Substitutions in a minibinder against Drosophila Dscam

The target was Down syndrome cell adhesion molecule (Dscam), isoform AK, from Drosophila melanogaster.

Target sequence: GASGSVPPSIAPFSFGDDPVNTGENAGVQCMVQKGDVPITIKWTLNSRPIINGEEGITILKLSPKTSVLNIAAVEQDHRGVFKCIAENKAGSSFTTSELKVN

Starting binder: QLSEEEFRLILRILIVYIRRFRRQAKAEGKHGNSKESSEEREDEVSQDKEVIRELFKLLMQQPEEDREAFLRELEQQ

Here is the predicted structure of the unmutated complex.
Amino acid sequence: GASGSVPPSIAPFSFGDDPVNTGENAGVQCMVQKGDVPITIKWTLNSRPIINGEEGITILKLSPKTSVLNIAAVEQDHRGVFKCIAENKAGSSFTTSELKVN
Amino acid sequence: QLSEEEFRLILRILIVYIRRFRRQAKAEGKHGNSKESSEEREDEVSQDKEVIRELFKLLMQQPEEDREAFLRELEQQ
Repeated sequence: GASGSVPPSIAPFSFGDDPVNTGENAGVQCMVQKGDVPITIKWTLNSRPIINGEEGITILKLSPKTSVLNIAAVEQDHRGVFKCIAENKAGSSFTTSELKVN
Repeated sequence: QLSEEEFRLILRILIVYIRRFRRQAKAEGKHGNSKESSEEREDEVSQDKEVIRELFKLLMQQPEEDREAFLRELEQQ
């Protein structure tokens, strides 16, 4: 029926079109707009899973529908496609943004 | 009940979002006469405001000593 089978949808996010200089901060958020909790939010960089504390990347779950990714000091190894994947029992979705590094 | 490390990380993220929010507001004042993209910018501003609200809420739930420290940091922006 209509009860609670809503898969996640994710607000688009962007690191911006301009490259980021090494040593600068960069941050984005994965904000789930629709979808029944509980929702699992995961991140990948260039198709590799990343978790909080790996490679100088901070990942923090602010609420059931919001995860923040922050890089305090960007390095060349952070260059690439960041993907946020949100999943619940009704399905999954993802969105991406490329981090360009000078 | 955040650890000291977690508290500092959340504070740094909050400052990043506040700076980003201020840049977006400044861009609207100088270059924000383009009406074609204003709805997308409003969505991004709305998301940033929500993240700021949530981060601020987490920091305000901390003990008084930590709240005073974080408020002092915000004044320096």

Every structure and binding outcome here was computed, and nothing was measured.

The first mutant was Y17→H/R20→L/L55→I. In the binder's first helix, Y17 and R20 hydrogen-bonded to target Q29 and to the backbone of target V28 and G27, respectively; L55, in the second helix, lay against target L62. Predicted affinity decreased. I55 kept its contact, but H17 only grazed Q29, L20 lost touch and the binder shifted, probably because neither new side chain replaced the hydrogen bonds.

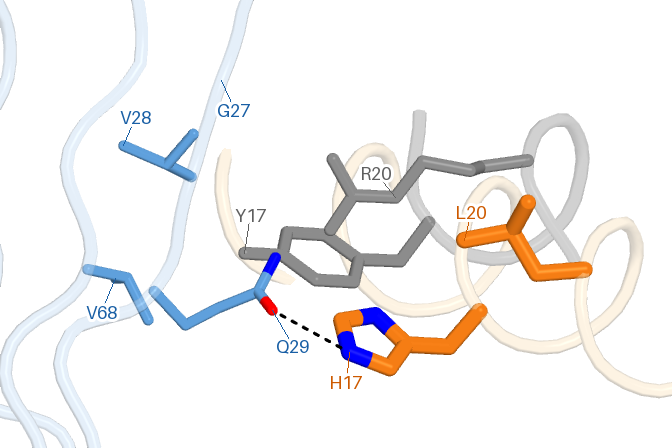
Y17→H and R20→L near target G27, V28 and Q29, with old side chains gray, new ones orange and target residues blue. Only one of the repeated predictions is pictured each time, with dashes for its possible hydrogen bonds; some don't hold up in repeat predictions, and the text doesn't count them.

V16→I/R20→L/E54→K altered the binder's contacts with target N25, G27/Q29 and L62, respectively. The calculation strongly disfavored it and found no reliable placement. Losing the arginine's hydrogen bonds or reversing the charge at 54 could have contributed.

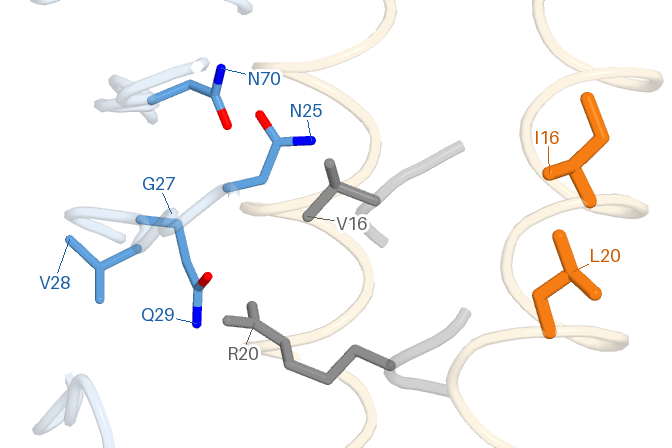
R20→L and V16→I near target N25, G27 and Q29.

In L9→M/I10→M/V16→I, the original first-helix residues touched target T58, L60 and N25, in that order. The mutant was predicted to be damaging. M9 additionally reached target N52 and I16 target N70, but M10 hardly met L60, and binder R20 lost its bond to target Q29. The added bulk may have disturbed how the helix sat.

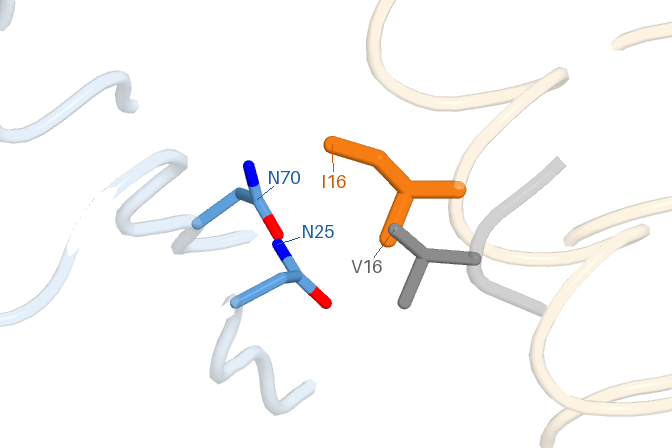
V16→I beside target N25 and N70.

R20→Q/E50→G/V51→N changed the hydrogen-bonding arginine and two second-helix residues resting on target M31 and Q29. Predicted affinity fell sharply, leaving no credible complex. Glutamine has less reach than arginine, glycine destabilizes helices and asparagine makes a nonpolar contact polar, so several causes were plausible.

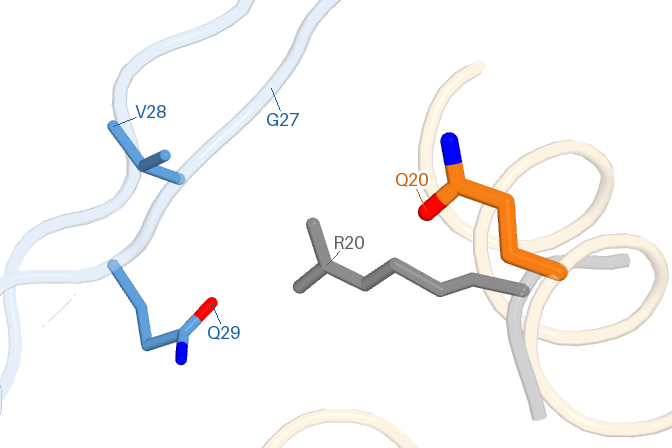
R20→Q near target G27, V28 and Q29.

Next came I13→Q/R20→L/V51→T, where I13 had leaned on target N70, and R20 and V51 had both met target Q29. This was predicted to be very damaging. The binder found no settled position, perhaps because two hydrophobic contacts turned polar while the arginine's bonds disappeared.

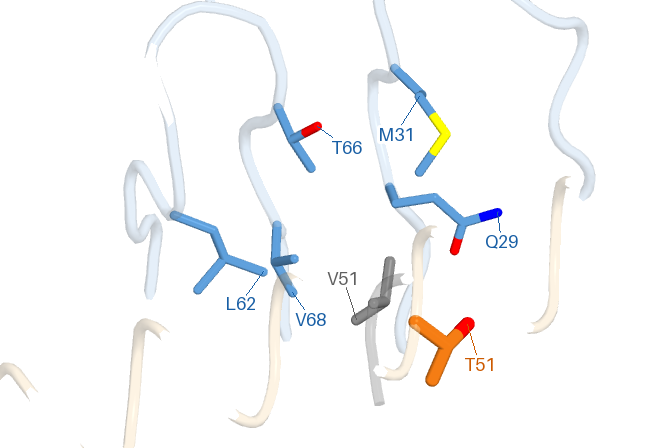
V51→T among target Q29, M31, L62, T66 and V68.

L9→A/Q47→V/Q77→M involved L9, against target T58, and Q47, which touched target A11 and M31 and hydrogen-bonded to Q29 and the P12 backbone. The binder's terminal Q77 had no lasting contact. The calculation heavily disfavored the mutant. With no dependable structure, the cause remained unclear.

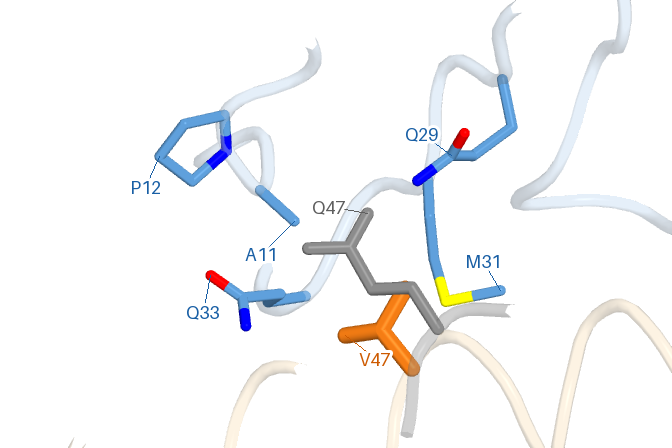
Q47→V near target A11, P12, Q29 and M31.

I10→M/I13→Y/E50→Y replaced residues lying on target L60, N70 and M31, respectively. Predicted affinity decreased. The binder moved, putting Y13 on target Q29, L62 and V68 and Y50 on target S63 and P64, while M10 only brushed L60. Binder R20 and Q47 lost hydrogen bonds, suggesting that the rings were accommodated at the expense of existing interactions.

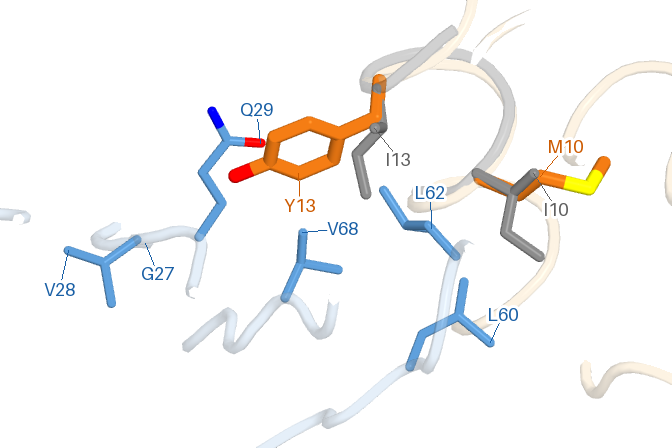
I13→Y and I10→M near target Q29, L60, L62 and V68.

In L9→M/I10→F/L58→F, L9 and I10 had contacted target T58 and L60, whereas binder L58 had no consistent target partner. A large loss of affinity was predicted. No convincing complex emerged; the bigger side chains may have crowded the interface or the binder's own core.

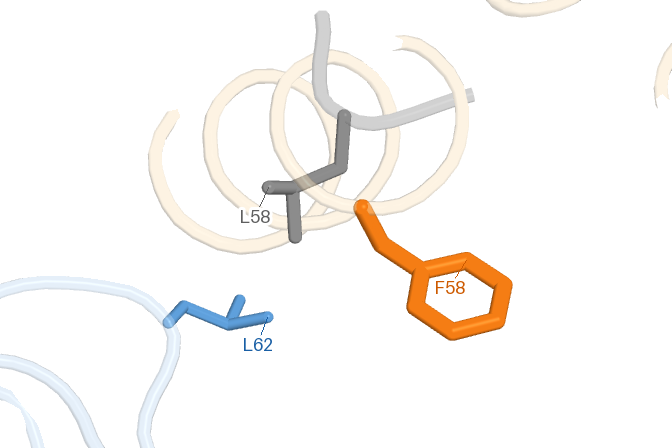
Binder L58→F with target L62.

I10→Y/R20→T/L58→F again changed the residue on target L60 and the noncontacting binder L58, along with the arginine bonded to target G27 and Q29. It was strongly disfavored by the calculation. Placement was unreliable, possibly because of the ring at 10 or threonine's short reach.

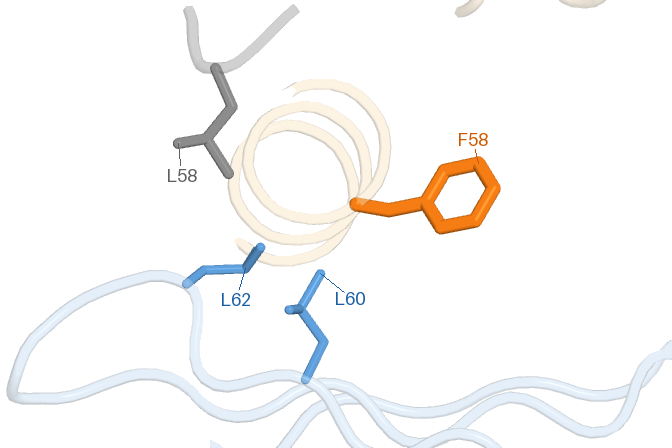
Binder L58→F with target L60 and L62.

E5→R/V16→L/E50→H changed E5, which made no regular target contact, and the residues touching target N25 and M31. Predicted affinity increased, and this became the best design so far. R5 stayed unengaged, L16 extended to target A26, and H50 kept M31 while hydrogen-bonding to target T66. Either new contact could have helped, as could the less negative charge.

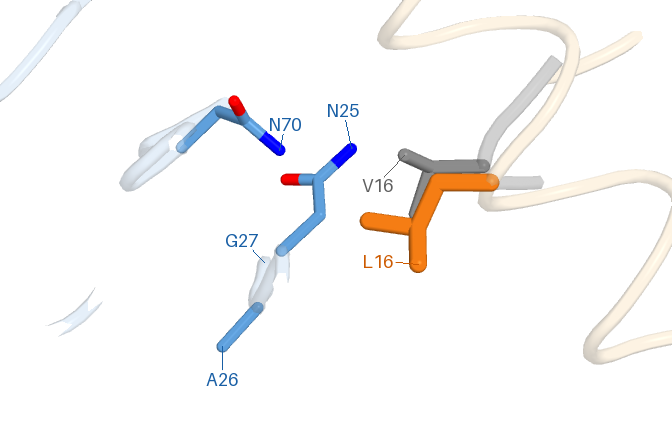
V16→L beside target N25, A26, G27 and N70.

On that background, D48→S/H50→F/V51→L altered the second helix. D48 had skimmed target Q29, H50 had engaged target M31 and T66, and V51 had covered target Q29 and V68. The mutant was predicted to be tolerated, with little change, and was not kept. S48 lost contact and F50 gave up the T66 bond, but F50 and L51 both met M31, so nonpolar packing may have compensated.

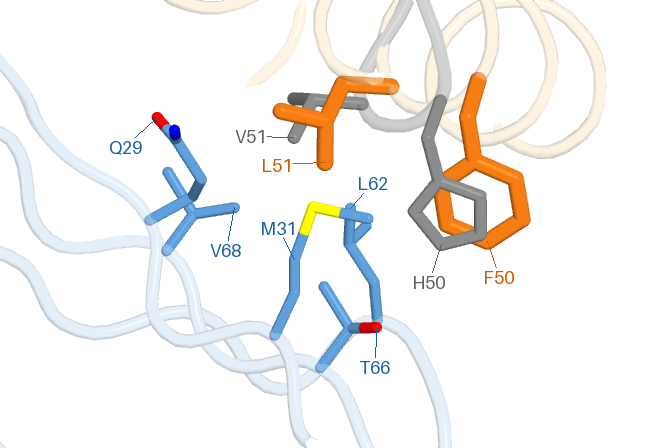
V51→L and H50→F near target Q29, M31, T66 and V68.

In L9→A/R12→N/Q47→V, L9 had only light contact with target T58, and R12 with target N25 and A72. Q47 touched target Q29 and M31 and hydrogen-bonded to P12 and Q29. The combination was predicted to be advantageous and became the best design so far.

A9 nestled against target T58 and N70, N12 hydrogen-bonded to target N70 and through backbone to N25, and V47 retained the Q29/M31 packing. Binder R5 now bonded to target N52 and T58, although R20 lost its hydrogen bonds and Y17 its backbone bond. Shorter side chains probably let the first helix approach more closely. L9→A and Q47→V had appeared in a strongly disfavored mutant, so their effect apparently depended on the accompanying residues.

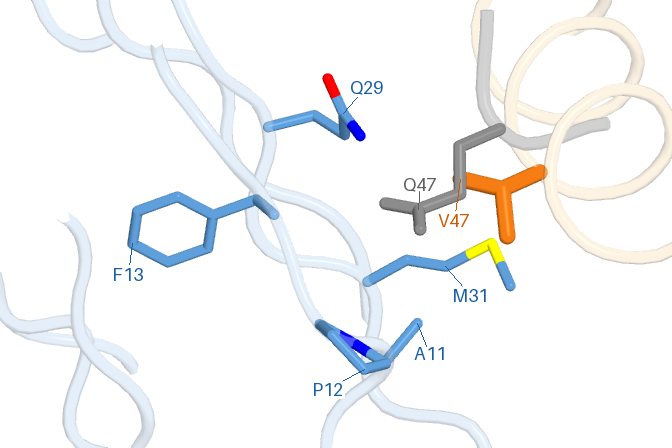
Q47→V near target A11, P12, Q29 and M31.

A9→V/I13→R/E54→V followed, at residues contacting target T58/N70, V68/N70 and L62, respectively. Predicted affinity dropped steeply, and no stable placement was found. Valine may have been awkward in the close fit at 9, and arginine would have brought a charge against nonpolar V68.

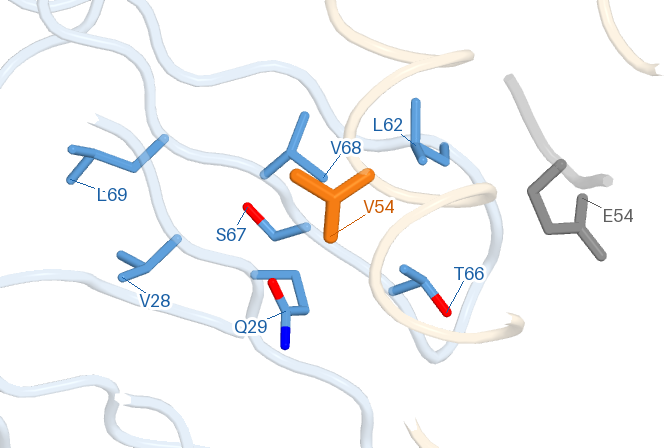
E54→V near target L62, T66 and V68.

I10→Y/L16→R/E54→Q replaced the residues on target L60, N25/A26/G27 and L62. The calculation judged it highly damaging and could not place the binder with confidence. As before, a ring at 10 was a suspect, though so were the new charge at 16 and the lost charge at 54.

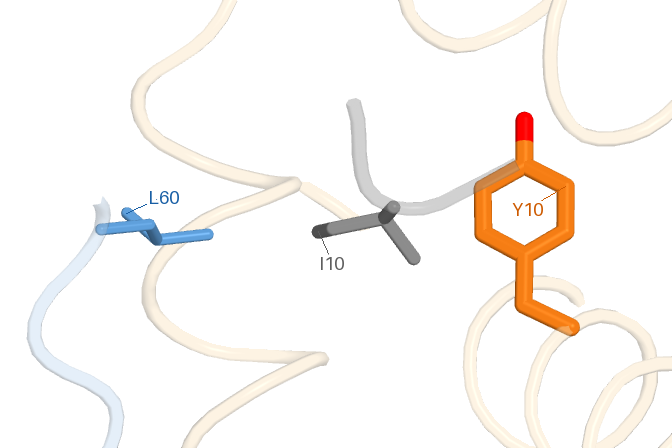
I10→Y beside target L60.

I10→S/L16→Y/V51→M changed the contacts with target L60, N25/A26/G27 and Q29. Predicted affinity was essentially unchanged, and the mutant was not carried forward. Y16 added a hydrogen bond to the target G27 backbone, and M51 spread onto target L62, T66 and V68. However, S10 scarcely reached L60 and binder R5 lost its contacts, so gains and losses may have cancelled.

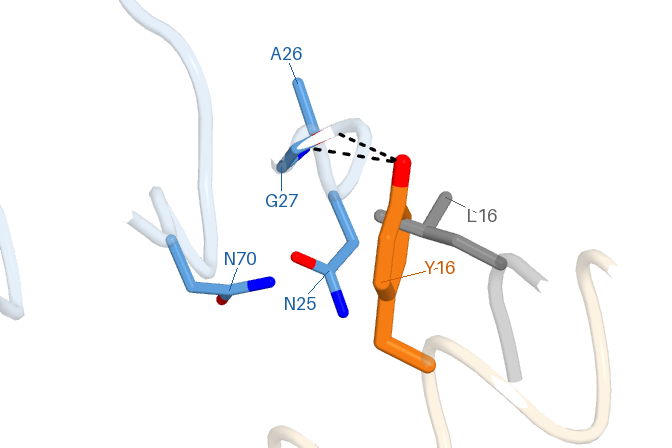
L16→Y beside target N25, A26, G27 and N70.

In I10→L/N12→L/Y17→R, I10 had rested on target L60, N12 had bonded to target N25 and N70, and Y17 to target Q29. This was strongly disfavored by the calculation, with no trustworthy complex. Leucine could not reproduce asparagine's side-chain hydrogen bonding, and arginine removed the ring at 17; either might have mattered.

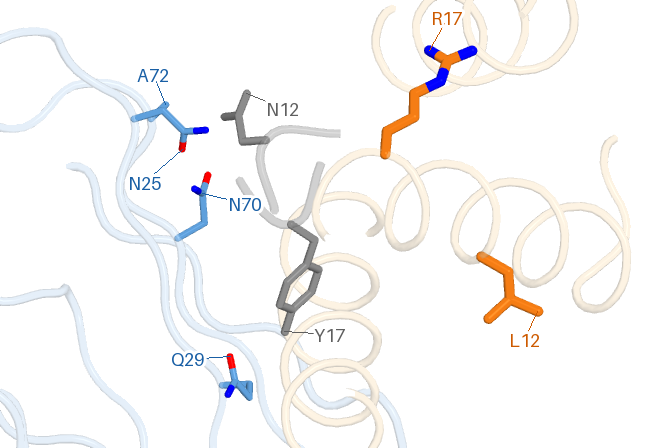
N12→L and Y17→R near target N25, Q29 and N70.

E6→S/I13→L/L16→N altered first-helix residues touching target L60, V68/N70 and N25/A26/G27, respectively. The mutant was predicted to be severely damaging. Its position was uncertain, perhaps because the shorter, polar residues at 6 and 16 covered less of the target.

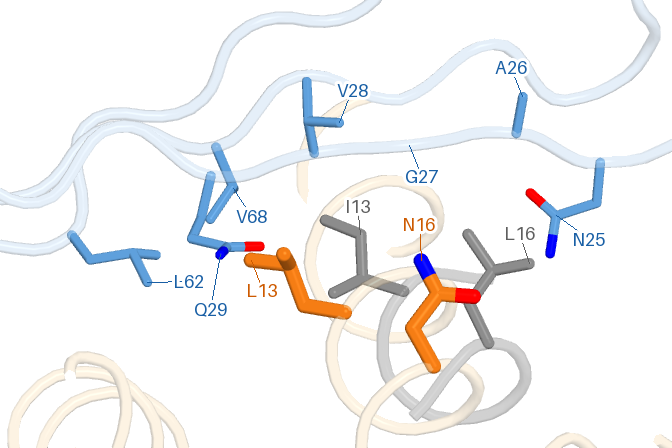
L16→N and I13→L near target N25, A26, G27 and V68.

I10→A/I13→L/Y17→F changed the residues against target L60 and V68/N70 and the tyrosine bonded to target Q29. The calculation favored it, making it the best design so far. L13 spread over target G27, V68, L69 and N70, and F17 lay along target G27, V28 and Q29. A10 had little contact with L60, and binder H50 lost its bond to target T66. Broader nonpolar packing probably outweighed the lost hydrogen bonds, which also suggested that I13→L alone had not caused the previous decline.

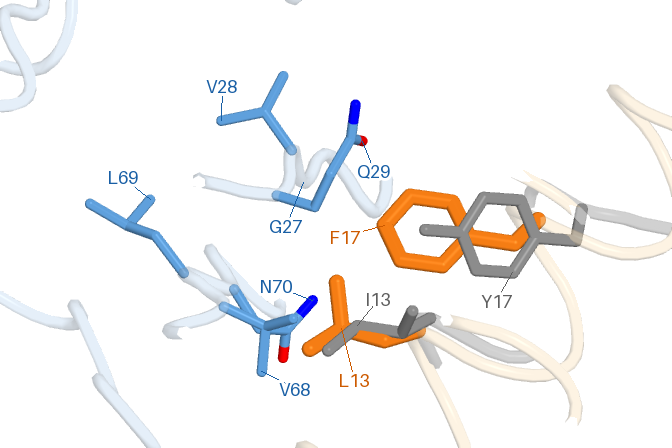
I13→L and Y17→F against target G27, V28, Q29, V68, L69 and N70.

L13→F/R20→P/E54→R replaced that leucine, the arginine again bonded to target Q29, and the glutamate on target L62. Predicted affinity decreased greatly, and no reliable complex formed. Proline likely disrupted the helix, though ring bulk and charge reversal could also have contributed.

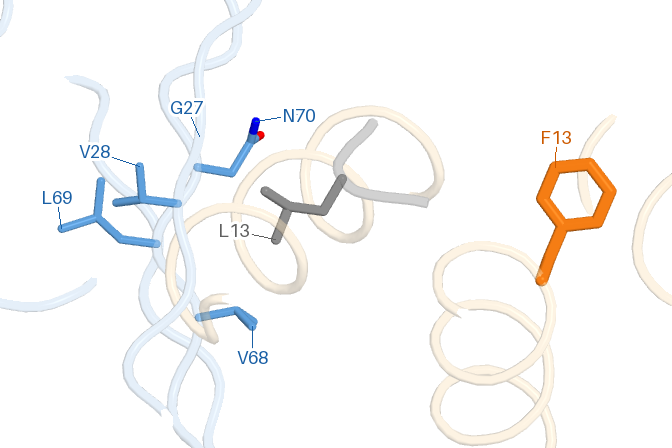
L13→F near target G27, V68, L69 and N70.

The best design overall combined E5→R/V16→L/E50→H, L9→A/R12→N/Q47→V and I10→A/I13→L/Y17→F. Its interface was confidently modelled, and its predicted affinity was far above that of the starting binder.

Final binder: QLSEREFRAALNLLILFIRRFRRQAKAEGKHGNSKESSEEREDEVSVDKHVIRELFKLLMQQPEEDREAFLRELEQQ

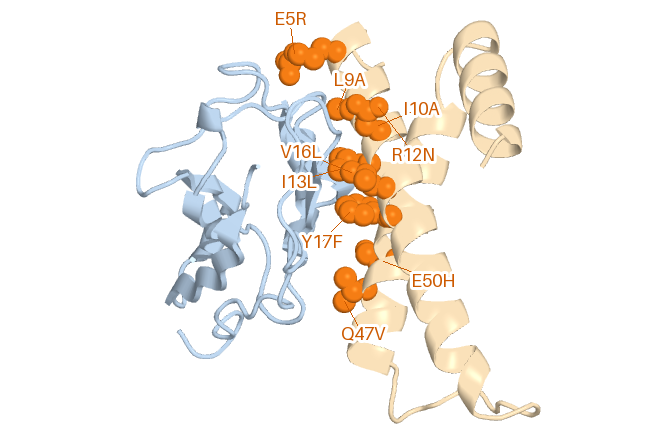
The final complex, with the target pale blue, the binder pale orange and side chains differing from the start as orange spheres.

The predictions favored a first helix lying close against the target's strands, although no substitution was tested alone. Binder L13, L16 and F17 formed a hydrophobic center over target N25 to Q29 and V68 to N70, with small alanines at 9 and 10. Around it, binder R5 hydrogen-bonded to target N52 and T58, N12 to N25 and N70, and R20 to Q29. On the second helix, binder V47, H50 and V51 covered target Q29 and M31, with larger nonpolar residues tolerated at 50 and 51 in some combinations, while E54 and L55 met target L62.

The calculations argued against rings at binder position 10, aromatic or polar residues at 13, arginine or asparagine at 16, and small polar residues at 51. Every mutant that replaced R20 or E54 was also disfavored, so the predictions supported keeping both.